# Minibinder design against ribosomal RNA small subunit methyltransferase E

The target was ribosomal RNA small subunit methyltransferase E from Rickettsia conorii.

Target sequence: MKYNRIYINSRLAENSKIELASDHHVHYVKTVLRLKVNDGLRLFNGTDGEFLAQINDIGKNNLSVRLKEQLKKPYTKSTLTLAVAIIKQDKLMLAINMATQLGITKIIPLITRWCQFRSVNIERLTKCVIEATEQSERLTPPIIEKAITIQDYLKKNNNLMLYANEHEKEENSILRISSSLSNSDITIIVGPEGGFTNDELELLASYKNTKSISLGSNILRAETAAITAIAQVRLLGSHCEEIA

Starting binder: GLSPEEVERRTRYLARVGIMYAKIFGSDLEENDAFASALAHAMGPHAEEVAARLKREVHEWIRAN

Backbone model:
């Protein structure tokens, strides 16, 4: 039987007692999951790993659990970054939810010329990735950085950056550059629904560490482009991580 | 070549991708030509086996949901 998972951003250790003070944790466990004393959960974070937990006490405004054996040890993996244009919030949240489940370790909201929006609600996006992490057997939620213009991001980032370009020749897919994907840190850049301007494409092309890629013969929505690009990079670049 | 353990790890990841893709977009990830080419390259002699297993697991998920 698989127990439900809760991310806890505090120290976890075998045989310790954890107080879950958050109102949303008490509501989730008591009301949504309808768990009782002695029922099981899993508590986890990226620093300490994942632990079996048993409900010790649950009341009106209190919840405590006792940690039992460690189920997973913490691990470190190379970074995979999604730099994605600030699209409509519902679509952005869908994209980062899915990217989180696929193993993205960092999310950078990009401001581009054709973005409808120039800011994000970091708190809301953070809740989204924590929930996605809890659902995906991962230990570490991705880091969400402050929104930044594509111009400023390109100046700062020395990683290999792949940008999905609908004008790119079909033969110039991620497969074509698969030998370059053995590097440990890769950024995938996805534009808004309206794409990049010619000036933005020229800017991207002016950097030595960018590669224009095609994601196939069909034009893809931004969130779809993100998913297939992440999957191809993970598959081709030895970034494939076991999900279990 | 890939070890059996690595083949299994990649297959499980791809099944999750495929299910997610089908759930949200209502289409089969293998129909994307760039993805299909990436799969064939990365899996080498295992590609047909993995593709068949991926298709089966996605189909089973669709029937159940």
């Amino acid at each position: 039987m698989k127990y439900n998972r809760i991310y806890i951003n505090s120290r976890l250790a075998e045989n310790s007692k954890i107080e879950l003070a958050s109102d949303h944790h008490v509501h989730y466990v008591k009301t949504v999951l309808r768990l009782k004393v002695n029922d099981g959960l899993r508590l986890f974070n990226g620093t300490d790993g994942e632990f079996l937990a048993q409900i010790n006490d649950i009341g009106k405004n209190n919840l405590s659990v006792r940690l039992k054996e460690q189920l997973k040890k913490p691990y470190t993996k190379s970074t995979l970054t999604l730099a994605v244009a600030i699209i409509k919030q519902d679509k952005l949240m869908l994209a980062i939810n899915m990217a989180t489940q696929l193993g993205i370790t960092k999310i950078i909201p990009l401001i581009t010329r054709w973005c409808q929006f120039r800011s994000v609600n970091i708190e809301r996006l953070t809740k989204c990735v924590i929930e996605a992490t809890e659902q995906s057997e991962r230990l570490t939620p991705p880091i969400i950085e402050k929104a930044i213009t594509i111009q400023d991001y390109l100046k700062k980032n020395n990683n290999l950056m792949l940008y999905a370009n609908e004008h790119e020749k079909e033969e110039n897919s991620i497969l074509r550059i698969s030998s370059s994907l053995s590097n440990s840190d890769i950024t995938i850049i996805v534009g808004p629904e309206g794409g990049f301007t010619n000036d933005e494409l020229e800017l991207l092309a002016s950097y030595k560490n960018t590669k224009s890629i095609s994601l196939g013969s069909n034009i893809l929505r931004a969130e779809t482009a993100a998913i297939t690009a992440i999957a191809q990079v993970r598959l081709l670049g030895s970034h494939c991580e076991e999900i279990a | 070549g890939l070890s059996p353990e690595e083949v299994e790890r990649r297959t499980r990841y791809l099944a999750r991708v495929g299910i997610m893709y089908a759930k949200i977009f209502g289409s089969d990830l293998e129909e994307n030509d760039a993805f299909a080419s990436a799969l064939a390259h990365a899996m080498g002699p295992h590609a047909e086996e993995v593709a068949a297993r991926l298709k089966r697991e996605v189909h089973e998920w669709i029937r159940a949901n």

All structures, and the effects of every sequence change, were computed rather than measured.

## Helix 1 near target L235, and helix 3

The R9I/L14F design was compared with the starting binder, the initial template, and its predicted binding was worse. In binder helix 1, R9 had grazed target C240 and L14 had rested against target L235. Afterwards the binder could not be placed reliably, so neither replacement could be singled out, and both were dropped.

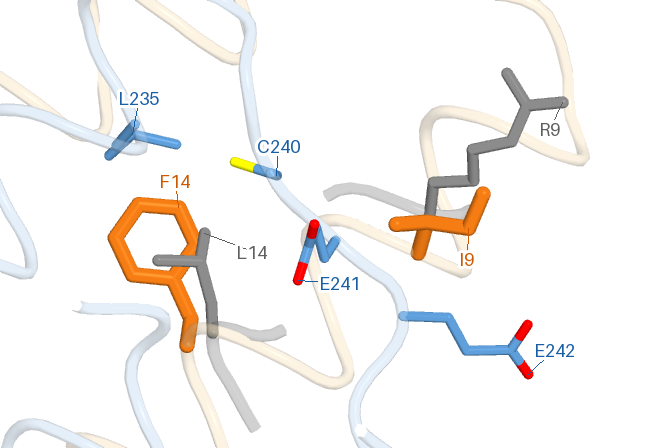
R9I/L14F near target L235, C240, E241 and E242, with old side chains in gray, new ones in orange and target residues in blue. The close-ups each come from a single predicted structure, whose polar contacts are dashed; a bond that most other predictions lack is treated as absent in the text.

Carrying E48P, the binder was predicted to attach about as firmly as the template. Neither glutamate nor proline at this helix 3 position kept a contact with the target, which probably explained the tolerance. E48 was retained.

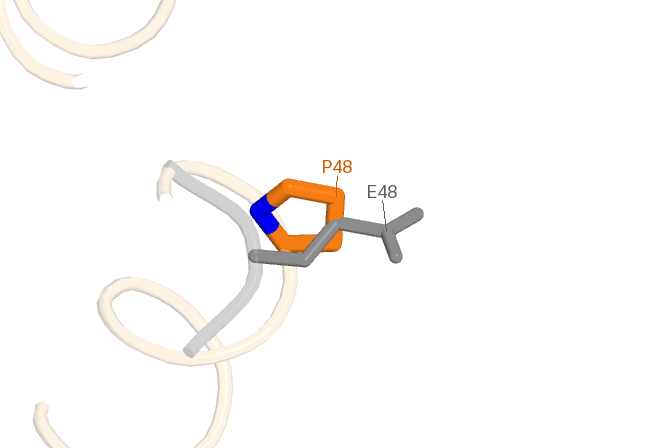
E48P, with no target residue near enough to draw.

## The middle of helix 1

Modelled engagement of the target by the Y21M design strengthened slightly. The tyrosine had lain against target T224, and methionine reached target I227 as well. A flexible, nonpolar chain may have settled more easily onto this helical surface. This design became the template.

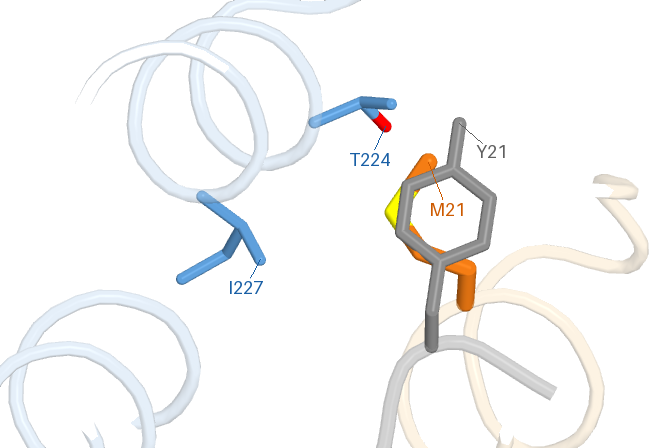
Y21M beside target T224 and I227.

With M20D, the binder appeared to bind less tightly in the prediction. M20 had nestled against target M98, Q101 and L102, whereas aspartate made no lasting contact and the binder took a different pose. A short, charged side chain presumably suited this largely nonpolar patch poorly, and the replacement was dropped.

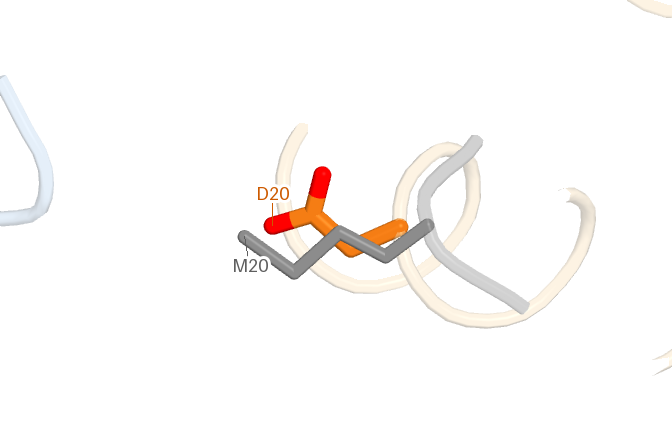
M20D, with the old binder laid onto the new pose and no target residue close enough to draw.

The predicted interface of the M20L design was likely worse than the template's. Leucine still met target M98 and L102 but no longer reached Q101. Hydrophobicity alone therefore seemed insufficient, perhaps because a shorter, branched chain could not span the patch. The template kept M20.

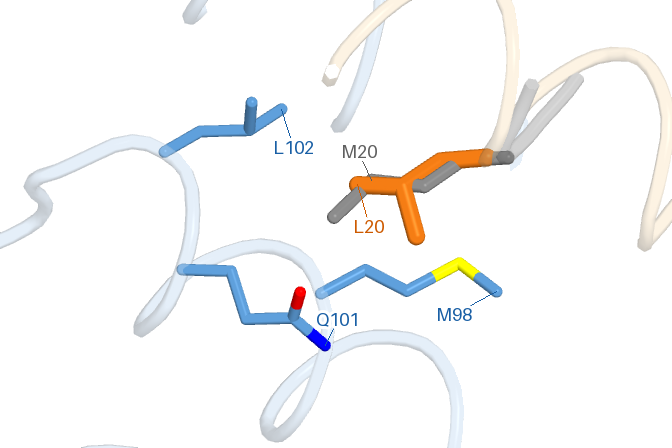
M20L beside target M98, Q101 and L102.

As for M20Q/L29E, predicted binding stayed about where it was. Glutamine retained only target M98 of methionine's partners, and in binder helix 2, E29 lost the faint contact that L29 had made with target T228. The pose shifted, and binder R9 formed a salt bridge with target E241, which may have offset the losses. Neither replacement was kept.

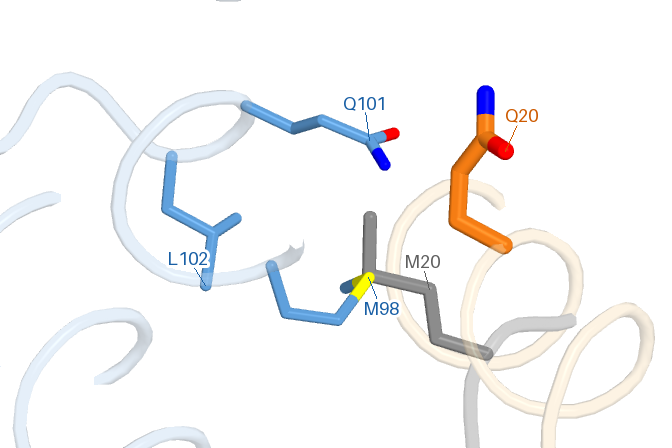
M20Q beside target M98, Q101 and L102.

## Helix 1 and the target's C-terminal region

The Y13F design was weighed against the template, and its computed binding was judged about equivalent. Removing the hydroxyl cost a hydrogen bond to the backbone of target L102, but the ring still lay against target L102, A231 and R234, and exchanged I243 for C240. The bond may have been dispensable, or balanced by a new salt bridge from binder R12 to target E242. Y13 stayed.

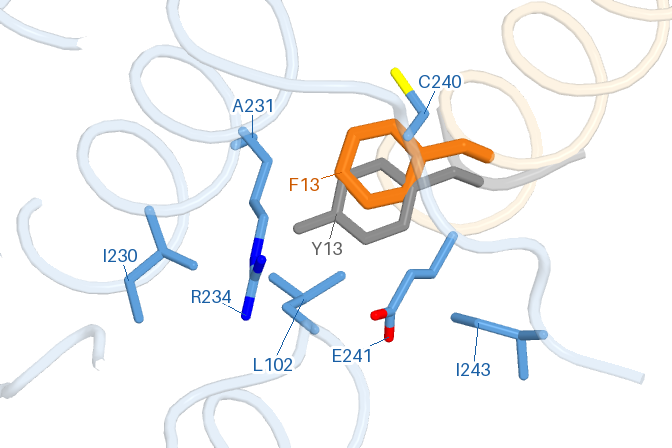
Y13F among target L102, A231, R234, C240 and I243.

Carrying R9G/M21Y, the binder was expected to attach with roughly equal firmness. R9 had hydrogen-bonded to the backbone of target C240 and leaned on E241, while glycine only brushed target E242. Restoring tyrosine at position 21 kept target T224 but gave up I227. New polar contacts from binder R12 and R16 to the target's tail may have compensated. The template was unchanged.

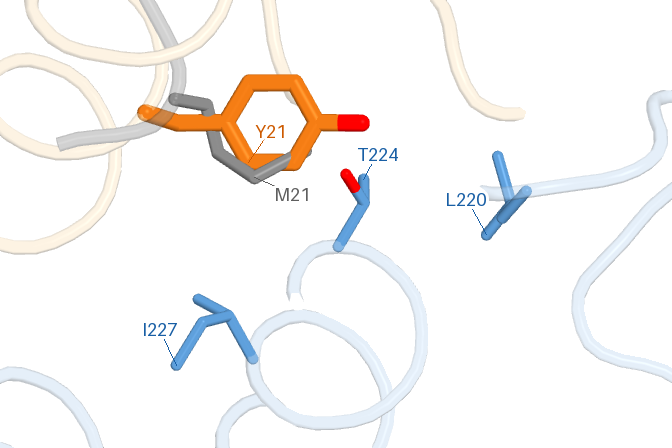
M21Y beside target L220, T224 and I227.

Predicted engagement by the L14M design waned. Both leucine and methionine sat against target L235, while elsewhere binder F25 lost target M98 and binder R9 and R10 gained contacts. These changes did not clearly explain the decline. L14 was retained.

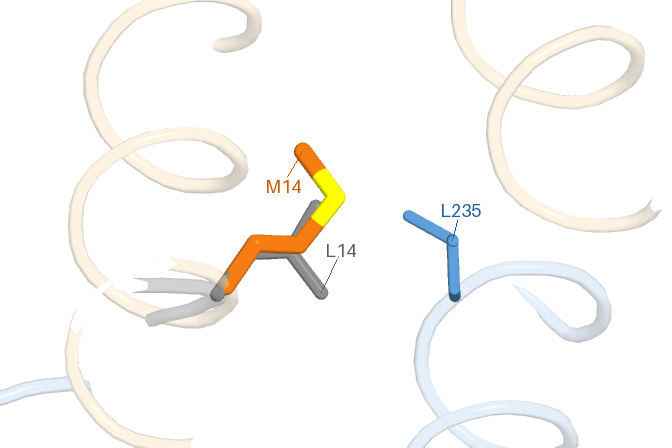
L14M beside target L235.

## Helix 2 and its neighboring helices

With F35L/S37D, the binder was predicted to bind far more tightly. In helix 2, F35 had rested on target Q232, whereas L35 met T224, and position 37 traded a glancing contact with target L175 for one with N218. The pose shifted, bringing binder M21 onto target M98 and binder R10 and Y13 onto target L235, while Y13 left target L102 and R234. The smaller leucine may have let the helices reseat, but neither replacement was tested alone. Both entered the template.

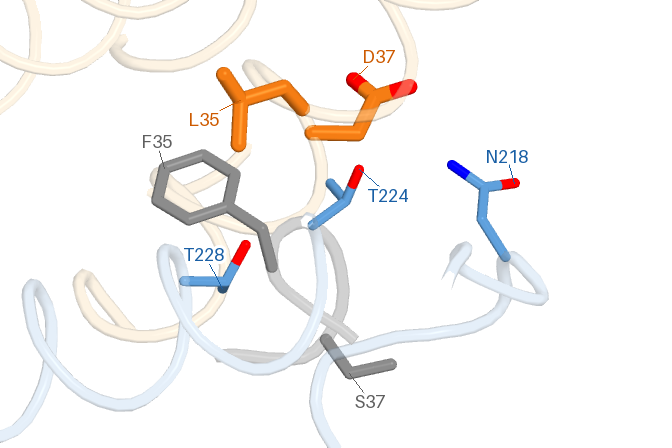
F35L/S37D near target N218, T224 and T228, with the old binder laid onto the new pose.

The modelled interface of the M21L design was likely far worse than the new template's. Leucine touched target M98 and I227 just as methionine had, so its own partners did not account for the drop. Its branched shape may have fitted awkwardly between them, since binder Y13, I24 and A38 lost target A231, L94 and T228, respectively. Leucine was not kept.

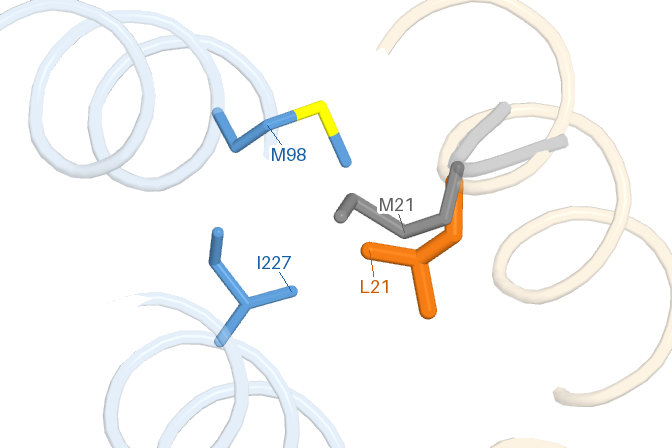
M21L beside target M98 and I227.

When it came to R10L/R16Y, computed binding got far worse. In helix 1, L10 preserved the arginine's contact with target L235 and added I243. R16 had lain along target I243 and hydrogen-bonded to its backbone, but Y16 merely skimmed target Q101. Losing that hold on the tail was a plausible cause, although the two replacements could not be separated. Both arginines stayed.

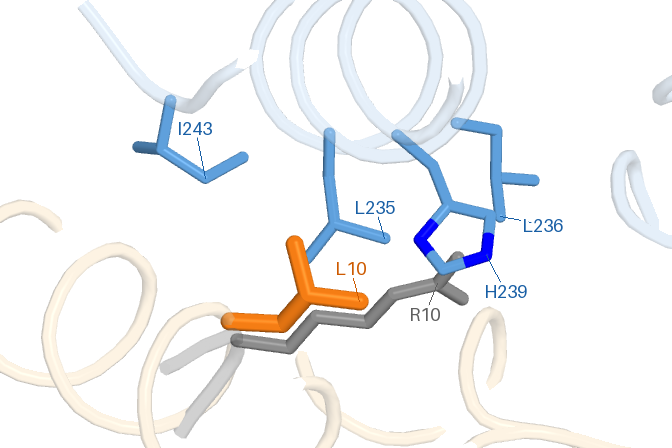
R10L near target L235, L236, H239 and I243.

The A64S design was set against the template, and its predicted binding was about the same. Near the end of binder helix 3, neither alanine nor serine consistently reached the target, so the added hydroxyl probably had little to offer. It was not carried forward.

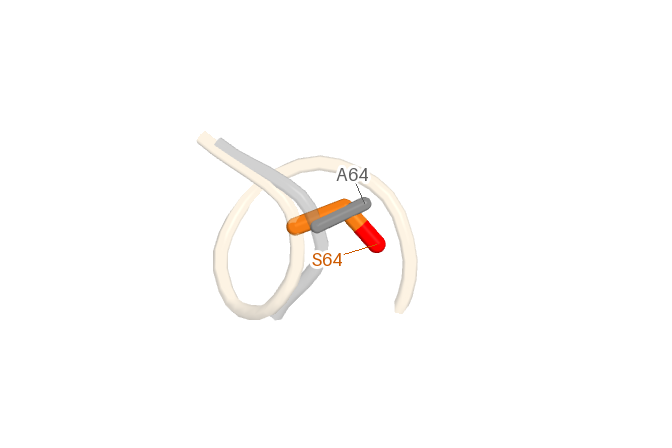
A64S, with no target residue within drawing range.

## Around target M98 and T224

Carrying M20H, the binder was predicted to attach less firmly. Histidine kept target M98 and Q101, swapped L102 for I243, and hydrogen-bonded to target Q101 and the backbone of A244. Those bonds apparently did not make up for putting a rigid, polar ring in place of a flexible chain. M20 remained in the template.

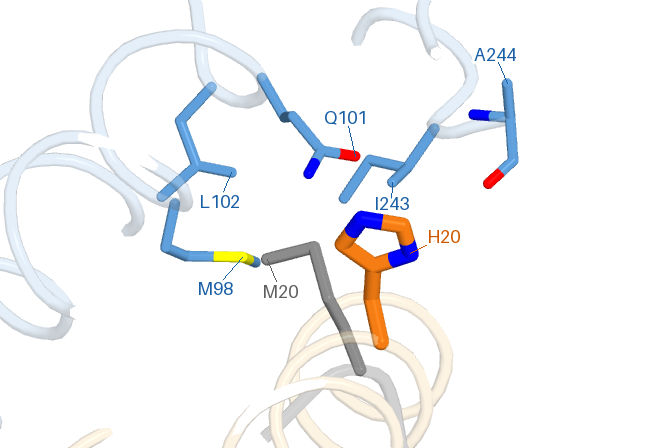
M20H among target M98, Q101, L102, I243 and A244.

Computed engagement by the M21F design intensified greatly. Phenylalanine held methionine's contacts with target M98 and I227 and added T224, while nearby binder F25 also gained target M98 and I227. The broad, flat ring probably filled this hydrophobic site more completely and helped seat F25, one helical turn away. This design became the template.

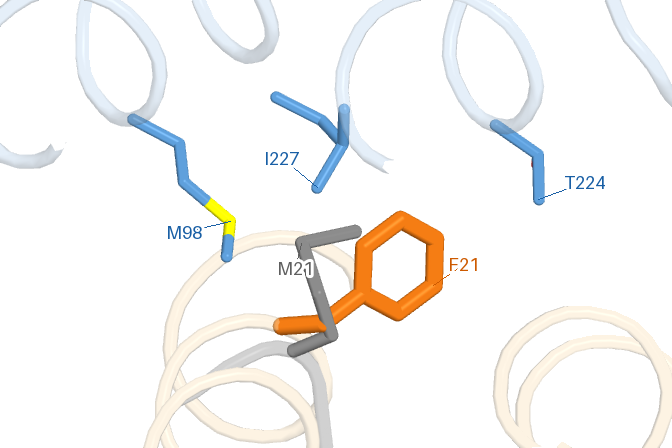
M21F beside target M98, T224 and I227.

With E31Q, the modelled binder appeared to bind about as tightly as before. In helix 2, E31 had formed a salt bridge with target R221 but also sat near the negative charge of target E223. Glutamine stayed against R221 and hydrogen-bonded to it and to target T224, and binder D28 gained a salt bridge with R221. The gains and losses may have cancelled, and E31 was retained.

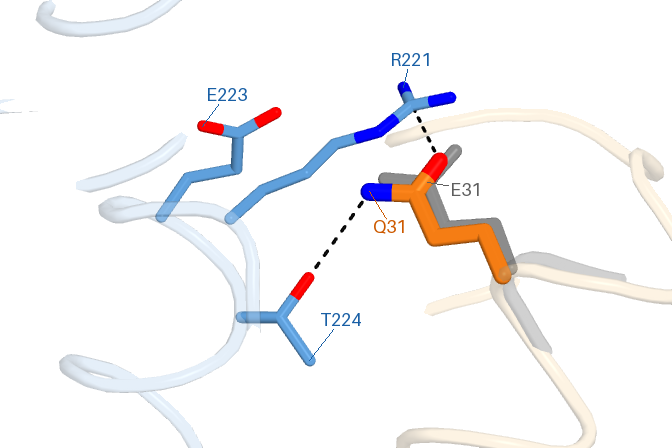
E31Q beside target R221, E223 and T224.

## The whole interface

The best design carried Y21F/F35L/S37D relative to the start. It was predicted to bind far better than the starting binder, with a confidently modelled interface.

Final binder: GLSPEEVERRTRYLARVGIMFAKIFGSDLEENDALADALAHAMGPHAEEVAARLKREVHEWIRAN

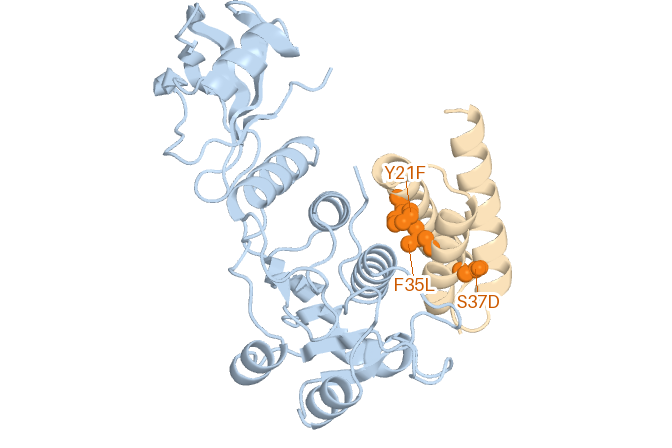
The final complex, with the target in pale blue, the binder in pale orange and side chains that differ from the start as orange spheres.

The predictions favored a hydrophobic face on binder helix 1, with M20, F21, I24 and F25 gathered around target L94, M98 and I227. Position 21 did best with phenylalanine, and far worse with leucine than with methionine. Tyrosine was seen there only before F35L/S37D shifted the pose, so the effect of its hydroxyl remained unresolved. Position 20 seemed to prefer a long, unbranched, uncharged chain: methionine, or glutamine, which was tolerated alongside L29E.

Earlier in that helix, R10, Y13, L14 and V17 covered target A231, L235 and I243. Either tyrosine or phenylalanine served at position 13 in the earlier pose, and leucine was preferred at 14. On binder helix 2, the predictions favored L35 together with D37. A38, L39 and A42 lay against target T228 and Q232, and H41 against the target loops around E170 and L215, though these binder positions were never varied. Position 31 accepted glutamate or glutamine opposite target R221.

The predictions argued against aspartate, leucine or histidine at binder position 20, leucine at 21, methionine at 14, and the pairs R9I/L14F and R10L/R16Y. Overall, they favored side chains shaped to fit around target M98 over simply adding hydrophobicity or hydrogen bonds.